Designing a nanobody against a Haloactinospora DNA-binding protein

The target is an excisionase family DNA-binding protein from Haloactinospora alba, or possibly one domain of it.

Target sequence: MSIPHSWPAPLLRPGDVAEVFGVTTSTVNVWVREGRLSPVVVTPGGHRRFLPDDVHTLLAAIHHQDGGGQA

Starting nanobody: QVQLVESGGGLVQAGGSLRLSCAASGYTDSILIMGWFRQAPGKEREGVAAMFIFPERPLYADSVKGRFTISRDKGKNTVYLQMDSLKPEDTATYYCAAQYLGRGGDEEIQWGQGTQVTVSS

The site combines the target's N-terminal loop, including Met1, Ile3, Pro4, Trp7, Pro8 and Leu11, with a strand running from Val40 to Thr43 and the nearby Pro44, Arg49 and Leu51. Both chains are numbered sequentially, with no antibody scheme. All structures and changes in binding here are computed, not measured. Each candidate is compared with its parent, the best design so far.

Would the F52L, P55K, L59A candidate be preferred over the parent? Prediction: no, the parent binds better. In the parent's CDR2, Phe52 rests against target Val40, Val41 and Leu51, Pro55 grazes Val40, and Leu59 lies on Met1 and Pro4. The candidate cannot be placed reliably on the target, so its contacts offer no explanation.

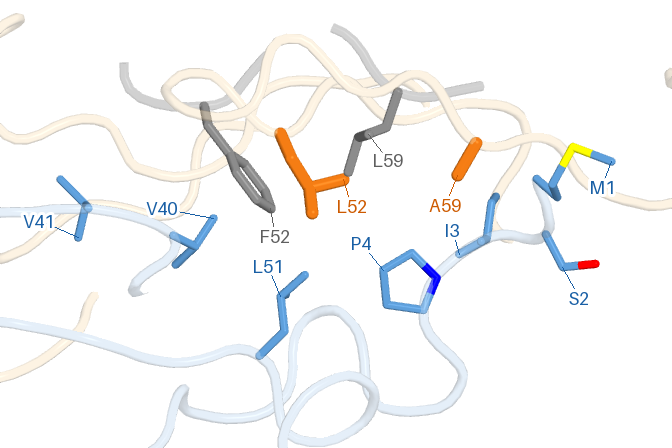
L59A and F52L near target Met1, Pro4, Val40 and Leu51, with old side chains gray, new ones orange and target residues blue. The close-ups each come from a single predicted structure, whose polar contacts are dashed; the text counts only contacts that most of the models share.

Might the L32M, I33L, F52L candidate bind more poorly? Prediction: yes, poorer binding is expected. Besides Phe52, this replaces two CDR1 residues: Leu32, which meets target Val41 and Thr43, and Ile33, which meets Trp7 and Leu11. No dependable binding mode emerges. All three positions stay hydrophobic, which suggests that shape matters too.

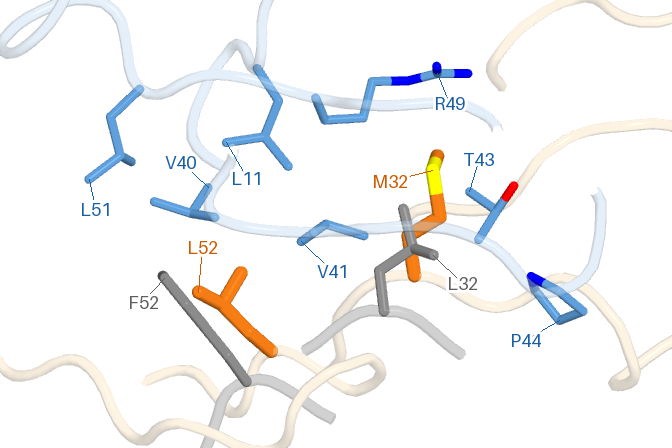
F52L and L32M near target Val40, Val41, Thr43 and Leu51.

Would L59G be a gain or a loss for binding? Prediction: a gain. Leu59 lay against target Met1 and Pro4, whereas glycine only brushes Met1 through Ile3. Binder Phe52 picks up Met1 and Pro4 while giving up Val41, and binder Arg57 gains a hydrogen bond to the backbone of target Val40. Removing the side chain may let the target's N-terminus settle closer. L59G is carried forward.

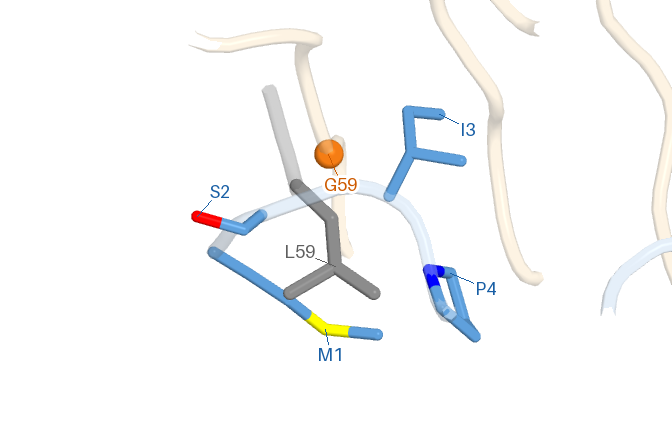
L59G beside target Met1, Ser2, Ile3 and Pro4.

Is I33F positive, negative or null for affinity? Prediction: most likely negative, by a wide margin. Binder Ile33 fits against target Trp7 and Leu11, and with phenylalanine there is no convincing model of the complex. A rigid ring may be too bulky for that space.

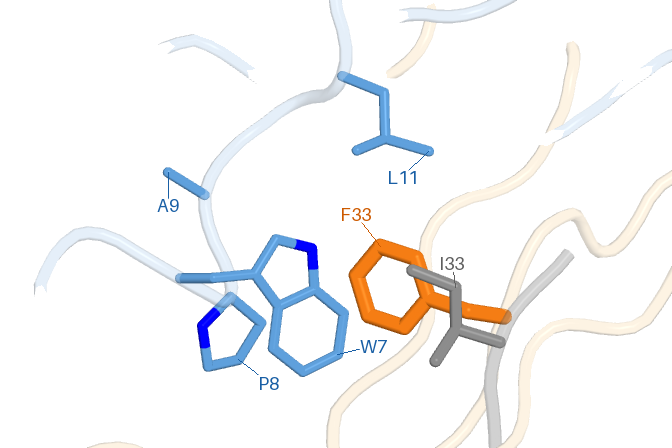
I33F beside target Trp7 and Leu11.

Does A50L make the nanobody a weaker binder? Prediction: no, a much stronger one. In CDR2, Ala50 reached only target Trp7, while leucine also reaches Ile3 and Pro4, plausibly filling a hydrophobic gap. Binder Gln99 now lies against target Pro8 and hydrogen-bonds to its backbone. Binder Phe52 loses Pro4, and Glu107 loses its salt bridge to target Arg49. A50L joins the parent.

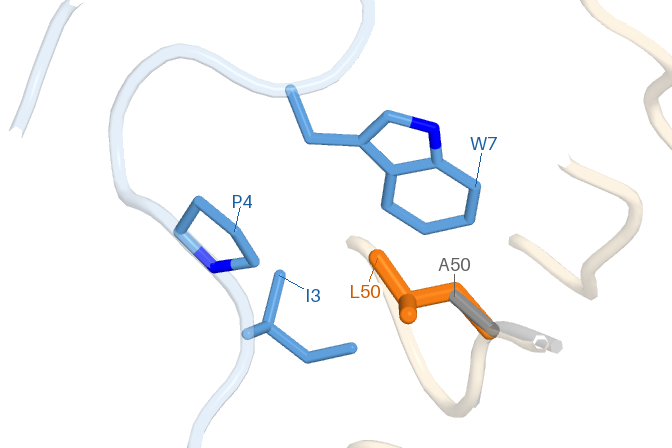
A50L beside target Ile3, Pro4 and Trp7.

Is the L32F, L50T, R57N candidate the better binder? Prediction: no, far worse. In the parent, Leu32 skims target Leu11, Val41 and Thr43, Leu50 covers Ile3, Pro4 and Trp7, and Arg57 leans on Met1. Small, polar threonine seems a poor substitute for Leu50, but with three mutations and no reliable structure, the cause stays open.

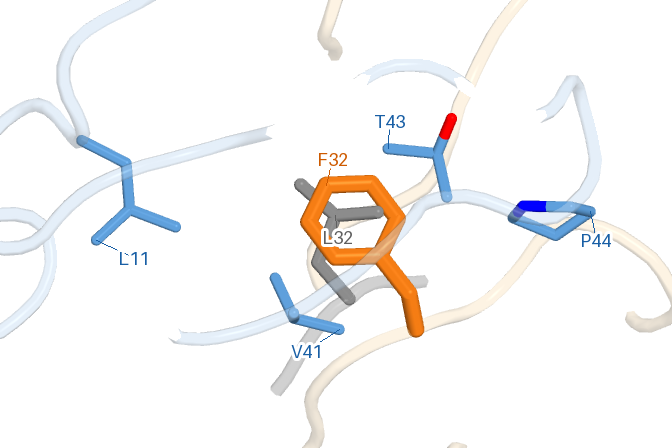
L32F near target Leu11, Val41 and Thr43.

Would Q99V be preferred for engaging the target? Prediction: no, the parent binds far better. Gln99 in CDR3 hydrogen-bonds to target Trp7 and the backbones of Pro8 and Ala9. Valine touches Trp7, but its side chain cannot make those bonds, which probably explains the loss. The salt bridge from binder Glu107 to target Arg49 returns without making up the difference.

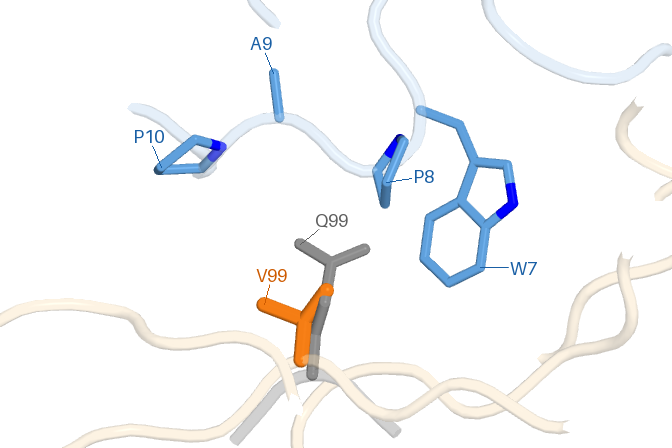
Q99V beside target Trp7, Pro8 and Ala9.

Might R57K be expected to weaken binding? Prediction: no, binding should be similar. Lysine rests on target Met1 just as arginine did, and both are long, positively charged side chains. The parent is kept.

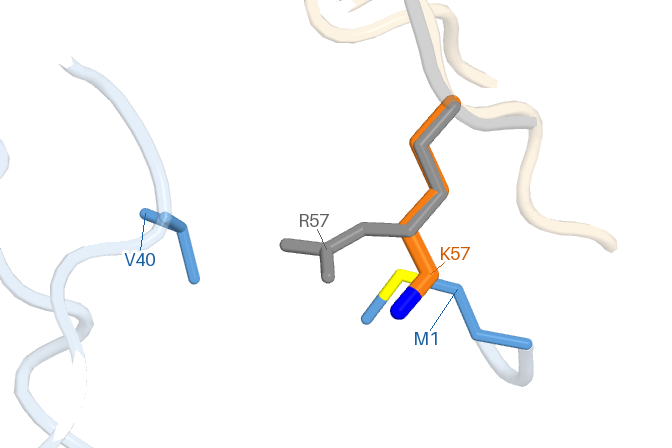
R57K near target Met1 and Val40.

Would I33F, L50I and I109F together be a gain or a loss? Prediction: a large loss. The parent's Ile33 and Leu50 both contact target Trp7, and Ile109 sits against Pro8. The candidate finds no well-defined position on the target. Crowding around this loop is plausible, and I33F was already damaging alone, so little can be said about the other two.

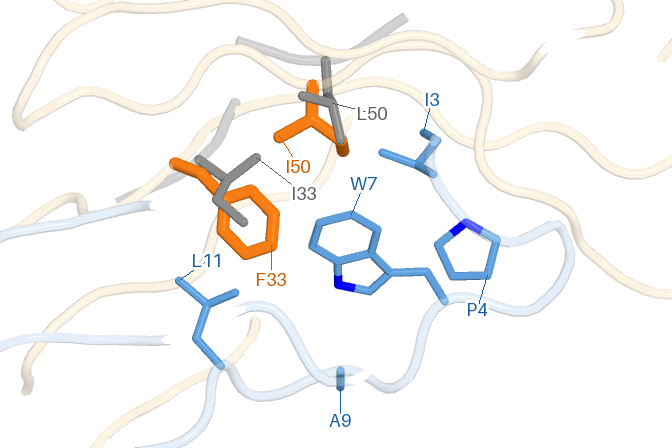
I33F and L50I near target Ile3, Pro4, Trp7 and Leu11.

How do L50V, F52I and L101I together rate for affinity? Prediction: negative, most likely. Val50 keeps target Ile3 and Trp7 but misses Pro4. Ile52 retains Met1, Val40 and Leu51, and Ile101 meets Val42 where leucine only grazed Arg49. Binder Leu32 gains target Val40 and Val42, while binder Phe54 leaves Pro44 and shifts its backbone hydrogen bond from Val42 to Val41. The target strand may have slipped into a less favorable alignment.

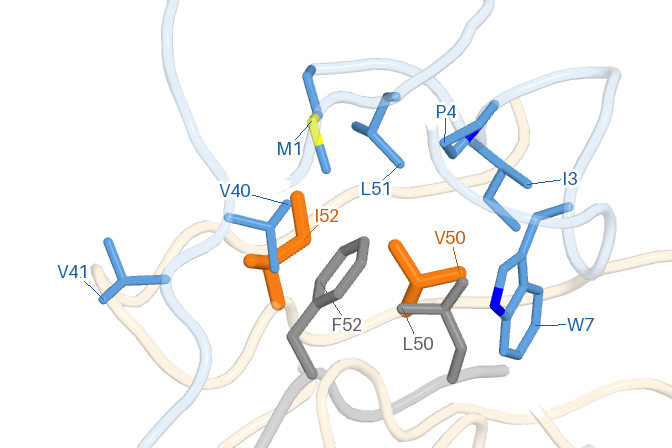
F52I and L50V near target Pro4, Trp7, Val40 and Leu51.

Do L32V, G35V and Q99L make a weaker binder? Prediction: yes, much weaker. The parent's Leu32 touches the target only lightly, as does Gly35 beside target Trp7. The new contacts cannot be modelled with confidence, but leucine cannot supply Gln99's hydrogen bonds, and Val35 might crowd the tryptophan.

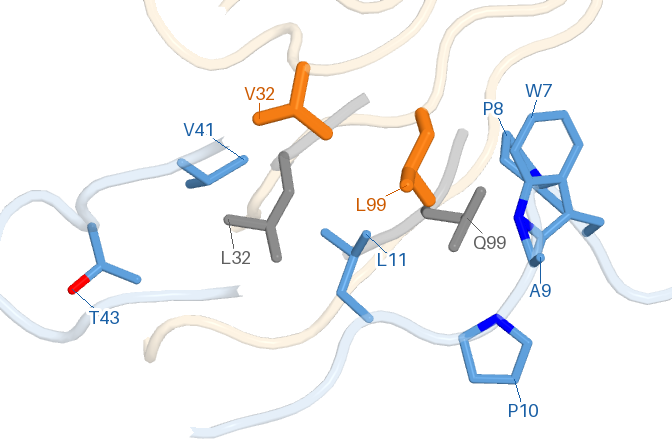
Q99L and L32V near target Trp7, Pro8, Ala9 and Val41.

Is the F54N, R57K, D106E candidate the better binder? Prediction: yes, better. Asn54 keeps Phe54's backbone pairing with target Val42 and trades the Pro44 contact for a further hydrogen bond to the Val42 backbone. Lys57 stays on target Met1, and position 106 makes no lasting contact before or after. Binder Phe52 regains target Val41, and Leu101 meets Thr43. Asparagine's amide may help secure the strand, though it is not tested alone. All three mutations are carried forward.

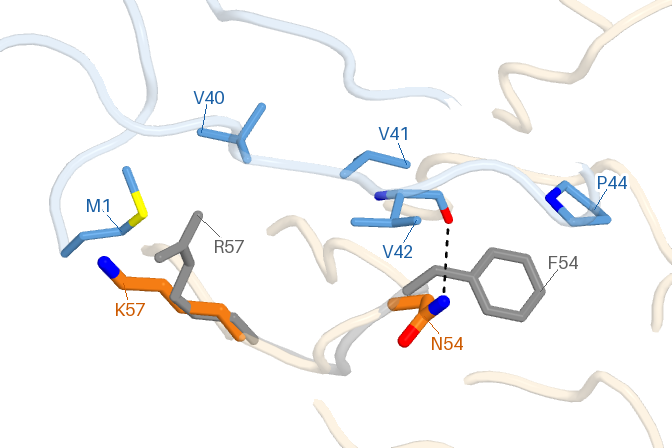
F54N and R57K near target Met1, Val42 and Pro44.

Would F52M be preferred over the parent? Prediction: no, the parent binds better. Methionine reaches the same target residues, Met1, Val40, Val41 and Leu51, although binder Gln99 no longer presses against Pro8. The contacts explain little, but a rigid ring may suit this patch better than a flexible chain.

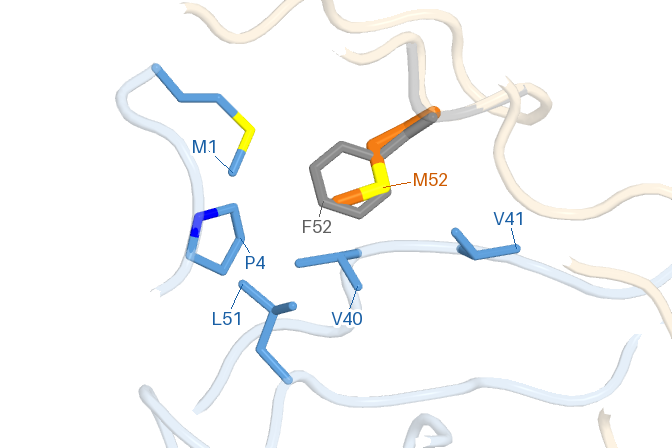
F52M beside target Met1, Val40, Val41 and Leu51.

Might the S30W, N54I, G59F candidate bind more poorly? Prediction: yes, far more poorly. The parent's Ser30 just reaches target Pro44, Asn54 bonds to Val42, and Gly59 brushes Met1 and Ile3. No trustworthy complex results. Isoleucine lacks the amide, and phenylalanine restores bulk where removing it helped, so either could contribute, as could the large tryptophan.

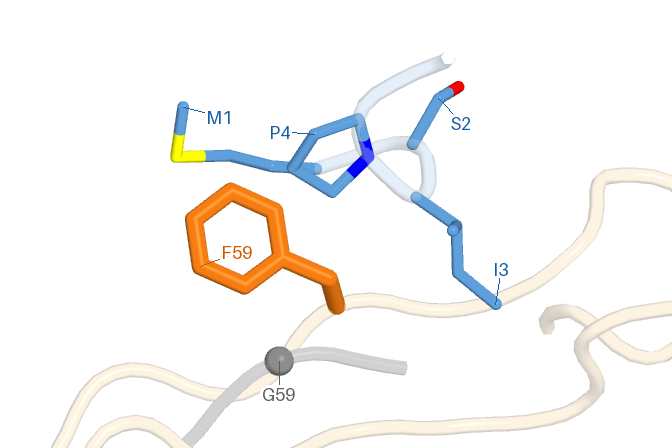
G59F beside target Met1, Ser2, Ile3 and Pro4.

Would L50A, K57R and G59L be a gain or a loss? Prediction: a large loss. All three restore starting residues. Ala50 holds only target Trp7, Arg57 leaves Met1 to graze Val40, and Leu59 again covers Met1 and Pro4. Binder Phe52 loses Met1 and Gln99 its bond to Pro8, though the Arg49 salt bridge reappears. This agrees with the single mutations at 50 and 59.

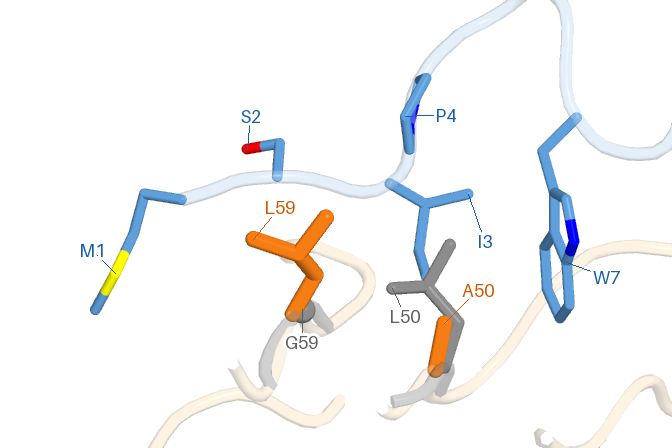
L50A and G59L near target Met1, Ile3, Pro4 and Trp7.

Are I33V, L50A and Q99V together positive, negative or null for affinity? Prediction: most likely strongly negative. Val33 loses target Leu11, Ala50 loses Pro4, and Val99 touches Trp7 and Pro8 without hydrogen bonding. Binder Lys65 settles against target Ser2 and the Arg49 salt bridge returns, but the smaller side chains appear to hold the loop less well.

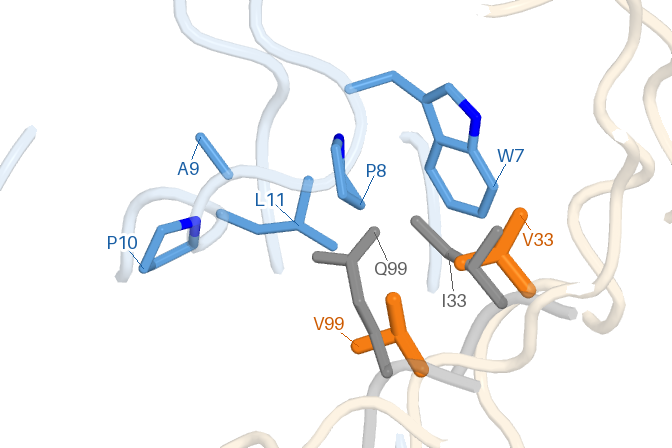
Q99V and I33V near target Trp7, Pro8, Ala9 and Leu11.

The best design carries A50L, F54N, R57K, L59G and D106E. It is predicted to bind far better than the starting nanobody, and its modelled interface is moderately confident.

Final sequence: QVQLVESGGGLVQAGGSLRLSCAASGYTDSILIMGWFRQAPGKEREGVALMFINPEKPGYADSVKGRFTISRDKGKNTVYLQMDSLKPEDTATYYCAAQYLGRGGEEEIQWGQGTQVTVSS

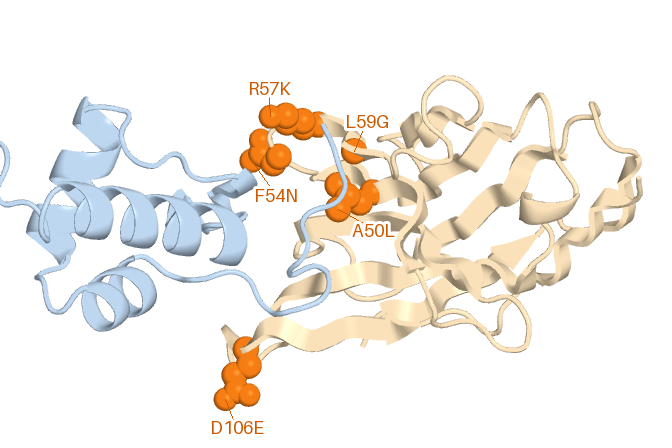
The final complex, with the target pale blue, the binder pale orange and side chains that differ from the start as orange spheres.

The predictions favor a close hydrophobic fit around target Trp7, with leucine at binder position 50 and isoleucine at 33, alongside a glutamine at 99 to hydrogen-bond with the loop. They prefer phenylalanine at 52, spanning target Met1 and the strand, and glycine at 59 beside the N-terminus. Asparagine at 54 looks suited to the Val42 backbone, on less direct evidence, and either lysine or arginine serves at 57. Binder Phe37, Tyr60, Lys65 and Glu107 also contact the loop but are never varied.

The models argue against a ring at 33, shrinking Leu50, bulk at 59 and a hydrophobic replacement for Gln99. They also give no reason to sacrifice these loop contacts for the salt bridge to target Arg49.